A stretch of β-strands and loops poses a mixed chemical problem for a binder: exposed backbone groups need hydrogen-bond partners, hydrophobic side chains need cover, and the charges among them need either water or an opposite charge. The target here, the cell shape determination protein CcmA from the Cyanobacteriota/Melainabacteria group, presented such a surface to a 75-residue helical minibinder.

Target sequence: MGLFDAFAHNPNRPVLLGGVESIIGENARFKGELHSQSSISINGEYEGKVSAEGDVIISQTGKVTGEIVGGNVFISGRVDGNIQAKQTLELAKSGRVHGDLSGGKIVIEEGSTYQGRVSVNAEQPSTPEF

Starting binder sequence: SEEEEEELSEYGYMSDEDLKELLELMEEARKKGDVELFMEYADRFNDYMEKTPNQNPYYSKIVRVMNEMQEEMSQ

This is the structural model for those sequences.
Amino acid sequence: MGLFDAFAHNPNRPVLLGGVESIIGENARFKGELHSQSSISINGEYEGKVSAEGDVIISQTGKVTGEIVGGNVFISGRVDGNIQAKQTLELAKSGRVHGDLSGGKIVIEEGSTYQGRVSVNAEQPSTPEF
Amino acid sequence: SEEEEEELSEYGYMSDEDLKELLELMEEARKKGDVELFMEYADRFNDYMEKTPNQNPYYSKIVRVMNEMQEEMSQ
């Protein structure tokens, strides 16, 4: 009944043509460029560019070196590089980031470690960027 | 000028008291709607954060004030 049942309603139900949710597992190491039209979850080591139309999640076991682009971006692990979120970028208490943060709203929780520049971007044309 | 160089160097060494004062100045500028002054203080904060990893609670609060300022300017 587990994972197979989650897929079982599907040979005749391709109605769910949405993007692909991409998951890098805790013991995985990957180099390259990853783009998803949906969400991406990084639980292992990744070097390169991670780009999602949906959300990007870097879990506590995740370690990314490179560039992250997403809708909402949630960081609980380690990132060395620049992070760009169209909407909210959240650096959780366990997160450690070295690089520049950009987002429509940026939340840095107390307890996190951060080094870099923070830019809160206007979603409207005439608003200055910080 | 050497005075300007020393001032820029000081932005790389902010104590907890310096960050608290910066937070207060940013809050005051936000409440007045003084966008240009706010941007100057935000740049000082960013120059500091670029050079030093930080877990200081004032930097989290400063970023929250930056969110509030952006939201207010967006209406």
């Amino acid at each position: 009944m587990g994972l197979f049942d989650a897929f079982a309603h599907n040979p005749n139900r391709p109605v769910l043509l949405g993007g692909v949710e991409s998951i890098i597992g805790e013991n995985a190491r990957f180099k390259g460029e990853l783009h998803s039209q949906s969400s991406i979850s990084i639980n292992g080591e990744y070097e390169g560019k991670v780009s999602a139309e949906g959300d990007v999640i870097i879990s506590q076991t995740g370690k990314v070196t490179g560039e992250i682009v997403g809708g909402n971006v949630f960081i609980s692990g380690r990132v060395d590089g620049n992070i760009q979120a169209k909407q909210t970028l959240e650096l959780a208490k366990s997160g450690r980031v070295h690089g520049d943060l950009s987002g429509g709203k940026i939340v840095i929780e107390e307890g996190s470690t951060y080094q870099g520049r923070v830019s809160v971007n206007a979603e409207q044309p005439s608003t200055p960027e910080f | 000028s050497e005075e300007e160089e020393e001032e820029l160097s000081e932005y790389g060494y902010m104590s907890d008291e310096d960050l608290k004062e910066l937070l207060e100045l940013m809050e005051e500028a936000r409440k007045k709607g003084d966008v240009e002054l706010f941007m100057e203080y935000a740049d000082r904060f960013n120059d500091y954060m670029e050079k030093t990893p930080n877990q200081n609670p004032y930097y989290s609060k400063i970023v929250r004030v930056m969110n509030e300022m952006q939201e207010e300017m967006s209406q």

All structures and binding outcomes below were computed, and none came from an experiment. The starting binder met the target through helix 3, helix 4 and the loop between them. Each variant was made by swapping binder residues in the running best, initially the starting design.

The variant p.Asp43Asn/p.Met49Phe/p.Asn67His altered both helices. In helix 3, Asp43 had formed a salt bridge with target Arg117, and Met49 had rested on target Tyr114 while pairing backbones with target Gly116. In helix 4, Asn67 had lain against target Lys105 and Ile106, hydrogen bonding to the latter's backbone. Our model estimated that the swaps greatly diminished binding. No reliable complex emerged, and the effects of the three could not be separated.

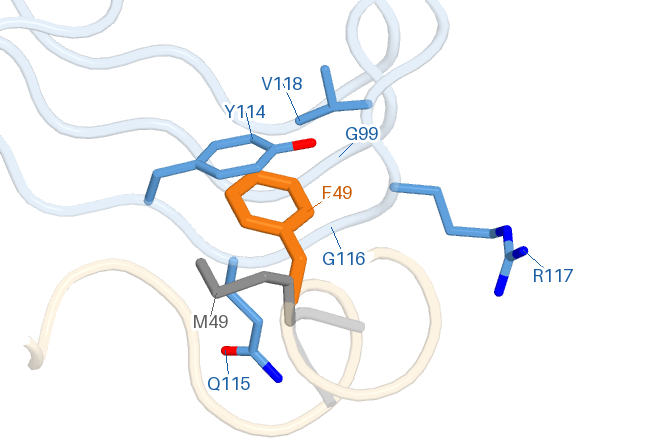
The p.Met49Phe swap is laid onto the earlier design's pose, with the old side chain gray, the new one orange and target residues, including Tyr114 and Gly116, blue. Each close-up shows one of several predicted models, with close polar atoms joined by dashes; the description keeps to bonds found in a majority of the models.

The swap p.Asn54Leu replaced a loop residue that shared a backbone hydrogen bond with target Tyr114. For this variant, predicted binding deteriorated sharply, and the binder could not be placed with confidence. Leucine has the same backbone groups, so the cause was probably indirect: asparagine readily adopts turn conformations that leucine disfavors.

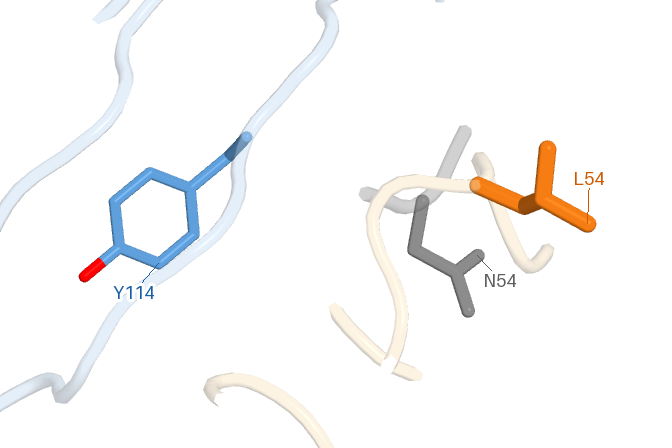
The p.Asn54Leu swap is shown with target Tyr114.

In helix 3, p.Phe38Leu changed a residue with no stable target contact. For modelled binding, the swap was harmful. Leucine made no stable contact either, and binder Ser60 lost its hydrogen bond to the backbone of target Ile108. These contacts did not readily explain the result, although the ring may have supported the binder's own fold.

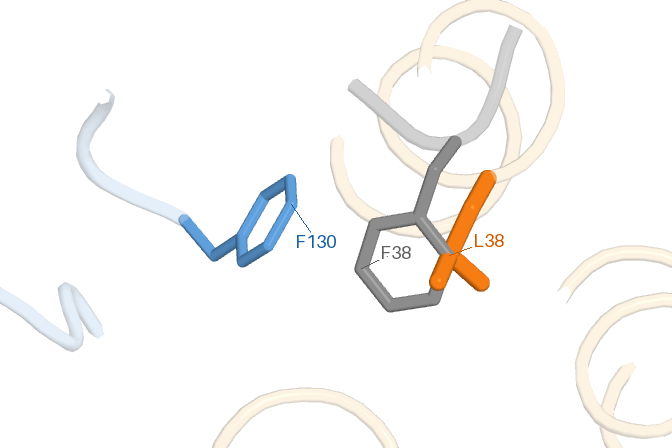
The p.Phe38Leu swap is shown with target Phe130.

The variant p.Asn46Trp/p.Met49Leu/p.Pro53Leu spanned helix 3 and the loop. Asn46 had touched target Arg117 and Val118 and hydrogen bonded to the latter's backbone, Met49 had met target Tyr114 and Gly116, and Pro53 had leaned on target Gln115. So altered, the binder was predicted to bind far less readily. No dependable pose was found. Replacing a small backbone-bonding amide with a bulky indole was one plausible cause among the three.

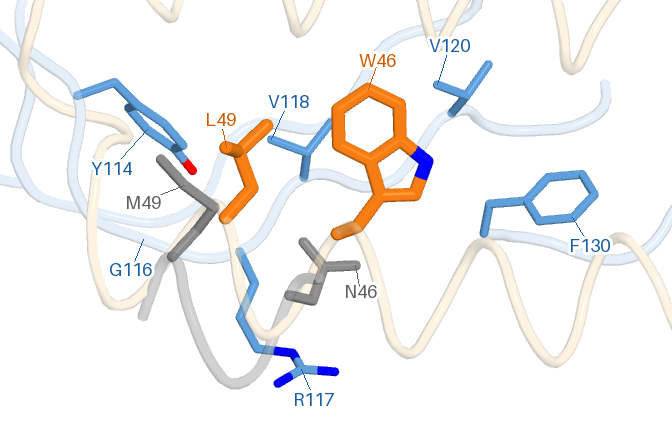
The p.Asn46Trp/p.Met49Leu swaps are laid onto the earlier design's pose, with target Tyr114, Arg117 and Val118.

In p.Lys51Met/p.Gln55Phe/p.Val63Arg, the backbone of Lys51, in helix 3, had bonded to target Gln115, loop residue Gln55 had hydrogen bonded to target Thr113, and Val63, in helix 4, had nestled among target Ile106, Ile108 and Val118. After these swaps, the binder was expected to hold on much more loosely than the running best. Its position was uncertain. Arginine would be costly to bury in that hydrophobic patch, but it was not tested alone.

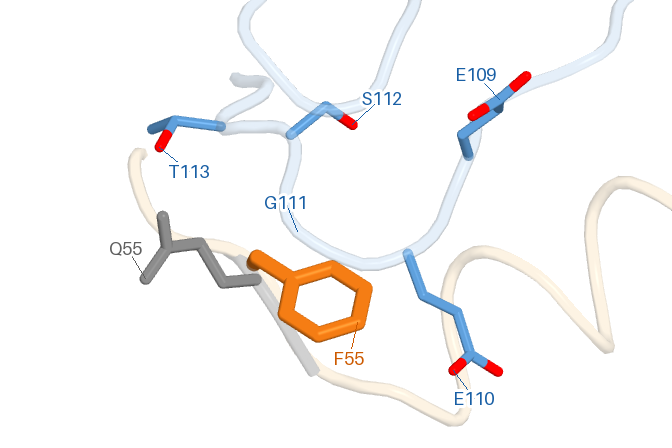
The p.Gln55Phe swap is laid onto the earlier design's pose, with target Gly111, Ser112 and Thr113.

The swap p.Glu50Tyr replaced a helix 3 residue that lay against target Arg117, formed a salt bridge with it, and bonded through its backbone to target Gln115. Our model estimated that this diminished binding. Tyrosine kept the packing and the backbone bond, but the salt bridge disappeared, as did binder Ser60's bond to target Ile108. The missing negative charge was the likeliest cause.

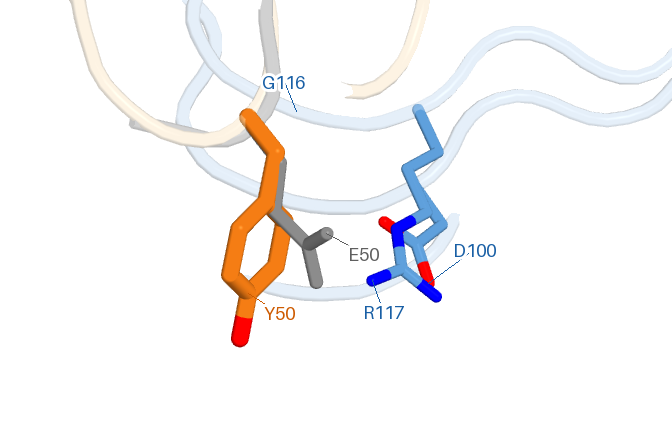
The p.Glu50Tyr swap is shown with target Asp100, Gly116 and Arg117.

The variant p.Glu50Lys/p.Val63Ile/p.Met66Lys changed that same partner of target Arg117, the valine on the hydrophobic patch, and Met66 in helix 4, which had covered target Val118 and Val120. Its predicted binding deteriorated greatly, leaving no trustworthy structure. One lysine facing arginine and another facing valines both seemed chemically unfavorable, although neither was isolated.

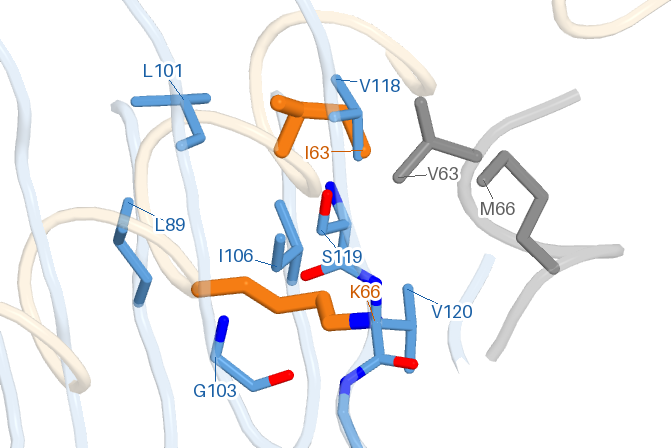
The p.Val63Ile/p.Met66Lys swaps are laid onto the earlier design's pose, with target Ile106, Val118 and Val120.

In helix 4, p.Lys61Asn replaced a residue that only grazed target Glu110. For computed binding, the swap was essentially inconsequential, and it was not kept. Asparagine made no lasting contact, suggesting that the glancing encounter of opposite charges had contributed little.

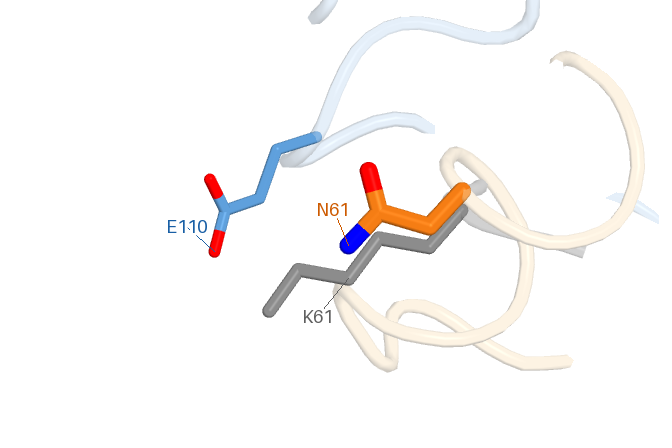
The p.Lys61Asn swap is shown with target Glu110.

On its own, p.Asn67His revisited the amide that touched target Lys105 and bonded to the backbone of target Ile106. After this swap, the modelled binder held on far more loosely than the running best. No convincing pose remained, perhaps because a rigid imidazole could not reproduce the amide's bonding geometry. This swap could thus have accounted for the first variant's result, although its companions there were not thereby shown to be harmless.

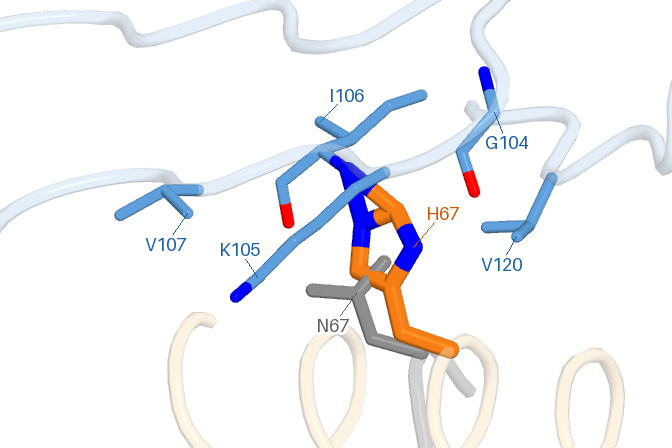
The p.Asn67His swap is shown with target Lys105, Ile106 and Val120.

The swap p.Met39Lys changed a helix 3 residue that had no persistent target contact. The binder was now predicted to bind more readily, and this variant became the running best. Lys39 lay against target Phe130, while binder Ser60 lost its bond to target Ile108 and binder Met66 left target Val120. Lysine can lay its methylene chain along an aromatic ring while keeping its charge in water, and this contact may have outweighed the losses.

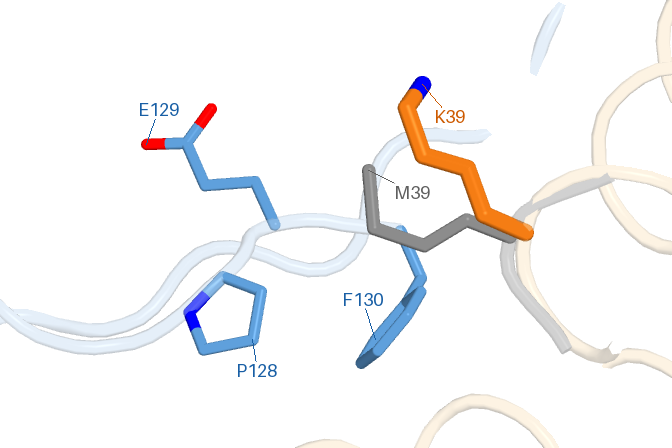
The p.Met39Lys swap is shown with target Pro128, Glu129 and Phe130.

With Lys39 carried forward, p.Ser60Tyr/p.Asn67Arg/p.Ser74Tyr altered helix 4. Ser60 had brushed target Ile108 and Glu110, Asn67 had still bonded to the backbone of target Ile106, and Ser74 had just reached target Thr127. Our model estimated that the swaps severely diminished binding. The complex could not be modelled reliably. Three larger side chains may have crowded the interface, and losing Asn67 had already appeared costly by itself.

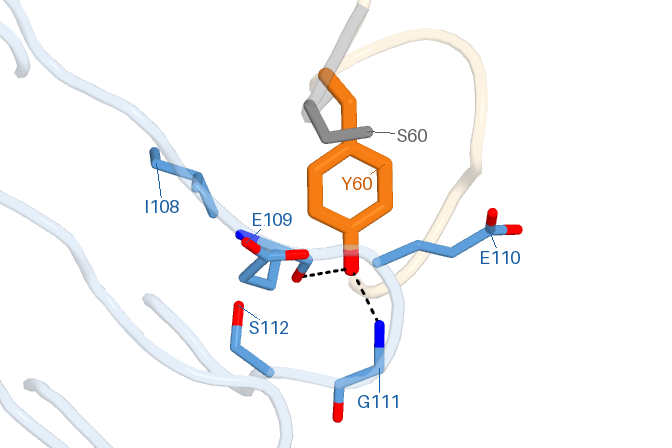
The p.Ser60Tyr swap is shown with target Ile108, Glu110 and Ser112.

The swap p.Ser74Asn changed only the serine that skimmed target Thr127. For this variant, predicted binding improved, making it the running best. Asn74 rested on target Glu123 and hydrogen bonded to its backbone, and binder Gln70 gained a bond to the backbone of target Phe130. The longer amide probably reached a partner that the short hydroxyl could not.

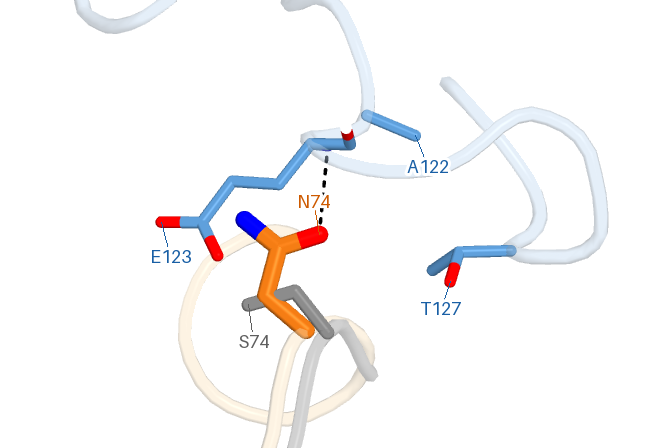
The p.Ser74Asn swap is shown with target Ala122, Glu123 and Thr127.

In the design carrying Lys39 and Asn74, p.Phe38Trp replaced a ring that by then touched target Phe130. For modelled binding, the swap was very harmful. Tryptophan made no stable contact, binder Val35 parted from target Pro128 and Phe130, and binder Lys39 also lost target Phe130. Since the smaller leucine had fared poorly too, the position seemed to need phenylalanine's particular size and shape.

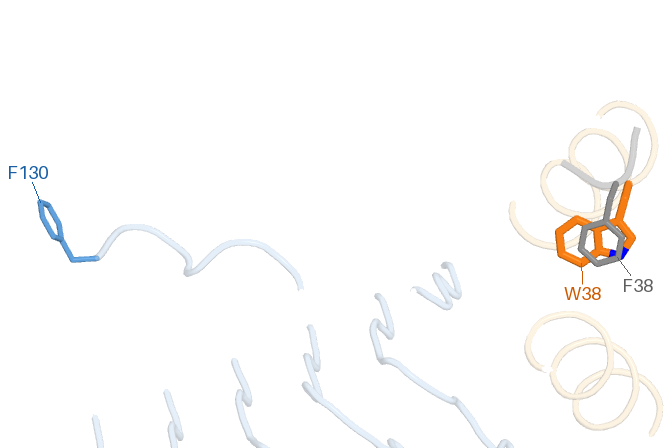
The p.Phe38Trp swap is shown with target Phe130.

The variant p.Glu21Leu/p.Thr52Ala/p.Tyr59Val involved three regions. Glu21, in helix 2, had no regular target contact, and loop residue Thr52 had lightly touched target Tyr114 and Gln115. Tyr59, in helix 4, had covered target Ile108 and hydrogen bonded to target Ser112. After these swaps, the binder was expected to hold on more tightly than the running best, and all three were carried forward. Leu21 still lacked a partner, Ala52 kept the light touches, and Val59 retained only the packing on target Ile108. Binder Lys51 also lost its backbone bond to target Gln115. The contacts did not explain the gain, and no single swap could be credited.

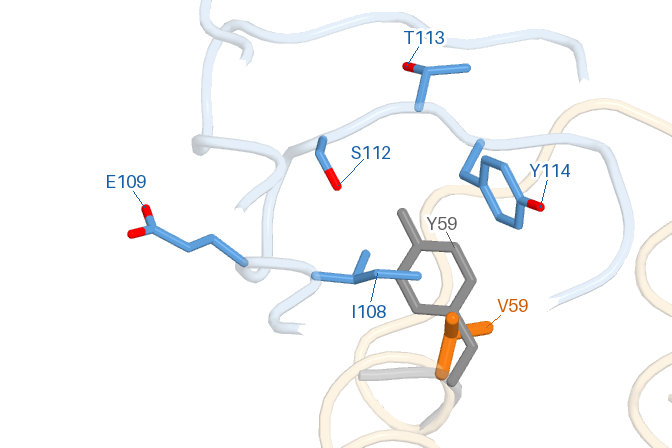
The p.Tyr59Val swap is shown with target Ile108, Ser112 and Tyr114.

The swap p.Asn54Asp returned to the loop residue whose backbone paired with target Tyr114. Our model estimated that it diminished binding. Aspartate scarcely reached that tyrosine, and binder Glu50, Gln55 and Pro57 lost their packing against target Gly116, Thr113 and Glu110, respectively, although binder Met66 regained target Val120. Together with the leucine result, this suggested that the neutral amide helped seat the loop, and that a charged residue of similar shape was only a partial substitute.

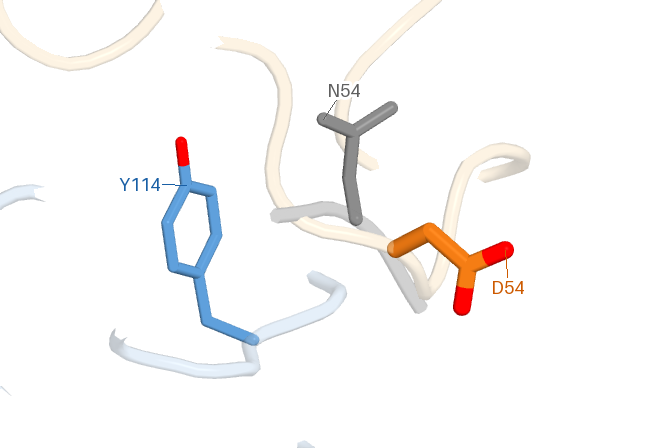
The p.Asn54Asp swap is shown with target Tyr114.

In helix 1, p.Glu4Thr changed a residue with no sustained target contact. For this variant, predicted binding persisted about unchanged, and the running best stood. Threonine likewise found no partner, as would be expected outside the interface.

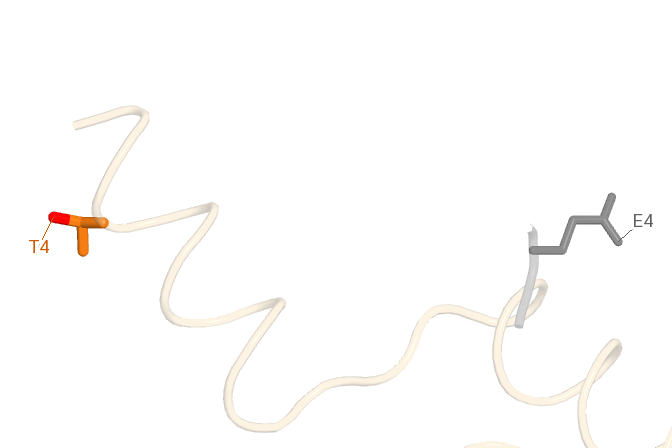
The p.Glu4Thr swap is shown with the old binder laid onto the new pose and no target residue near enough to draw.

In p.Ser9Gly/p.Pro57Lys/p.Glu72Leu, Pro57 of helix 4 had rested on target Glu110, whereas Ser9 of helix 1 and Glu72 of helix 4 had no consistent target partners. For computed binding, the combination made little difference, and it was not adopted. Lys57 still touched target Glu110, without forming a salt bridge, and the other two remained unengaged. These positions appeared tolerant, although opposing effects could have cancelled.

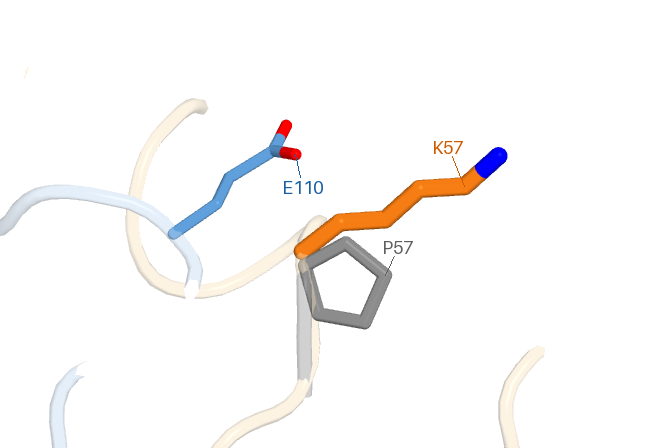
The p.Pro57Lys swap is shown with target Glu110.

The variant p.Phe38Tyr/p.Met49Gly/p.Gln55Lys replaced the ring on target Phe130, the methionine on target Tyr114, and the glutamine then bonded to target Thr113 and the backbone of target Gly111. With these swaps, the binder was predicted to bind far less readily. Tyr38 made no stable contact, and binder Val35 and Lys39 released the target's tail, as they had with tryptophan at position 38. Gly49 kept only the backbone bond to target Gly116, and Lys55 touched target Thr113 without hydrogen bonding. New packing of binder Asn54 and Val59 on target Tyr114 apparently did not compensate, but the loss could not be assigned to one swap.

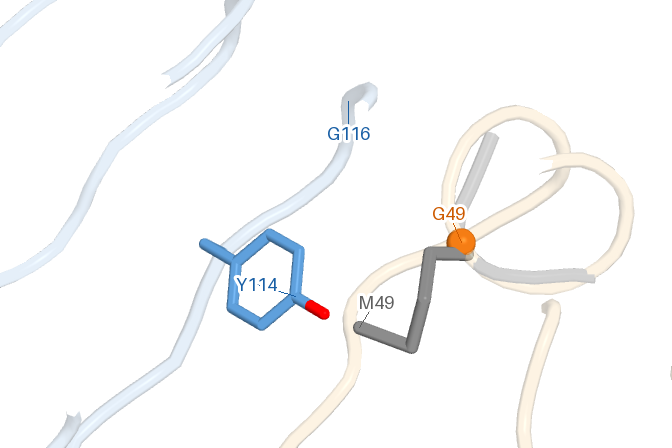
The p.Met49Gly swap is shown with target Tyr114 and Gly116.

The best design overall carried p.Glu21Leu/p.Met39Lys/p.Thr52Ala/p.Tyr59Val/p.Ser74Asn. It was predicted to bind far better than the starting design, and its interface was modelled with confidence.

Final binder sequence: SEEEEEELSEYGYMSDEDLKLLLELMEEARKKGDVELFKEYADRFNDYMEKAPNQNPYVSKIVRVMNEMQEEMNQ

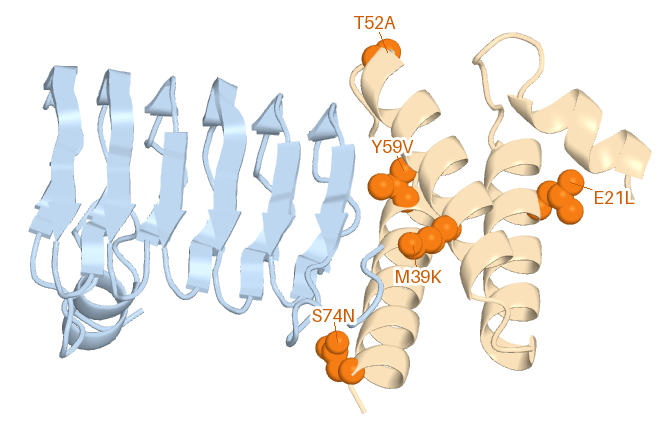
The whole final complex is shown with the target pale blue, the binder pale orange and the side chains that differ from the start as orange spheres.

Against this target, the predictions favored neutral amides facing exposed backbone: binder Asn46 at target Val118, Asn67 at target Ile106 and Asn74 at target Glu123, with Asn54 and Gln55 along target Tyr114 and Thr113. Single swaps supported asparagine at positions 54, 67 and 74. The favored design also set acidic Asp47 and Glu50 against target Arg117, Met49 against target Tyr114, and hydrophobic Val59, Val63 and Met66 over the patch formed by target Ile106, Ile108 and Val118. At the target's tail, binder Val35, Phe38, Lys39, Met66, Met69, Gln70 and Met73 gathered around target Phe130.

The predictions disfavored resizing binder Phe38, replacing Asn54 or Asn67 even with similar residues, and removing the charge of Glu50. On the weaker evidence of combined swaps, they also disfavored charges at binder positions 63 and 66 and bulky rings at 46, 55 and 60. The most room for change appeared at peripheral binder positions such as 4 and 61.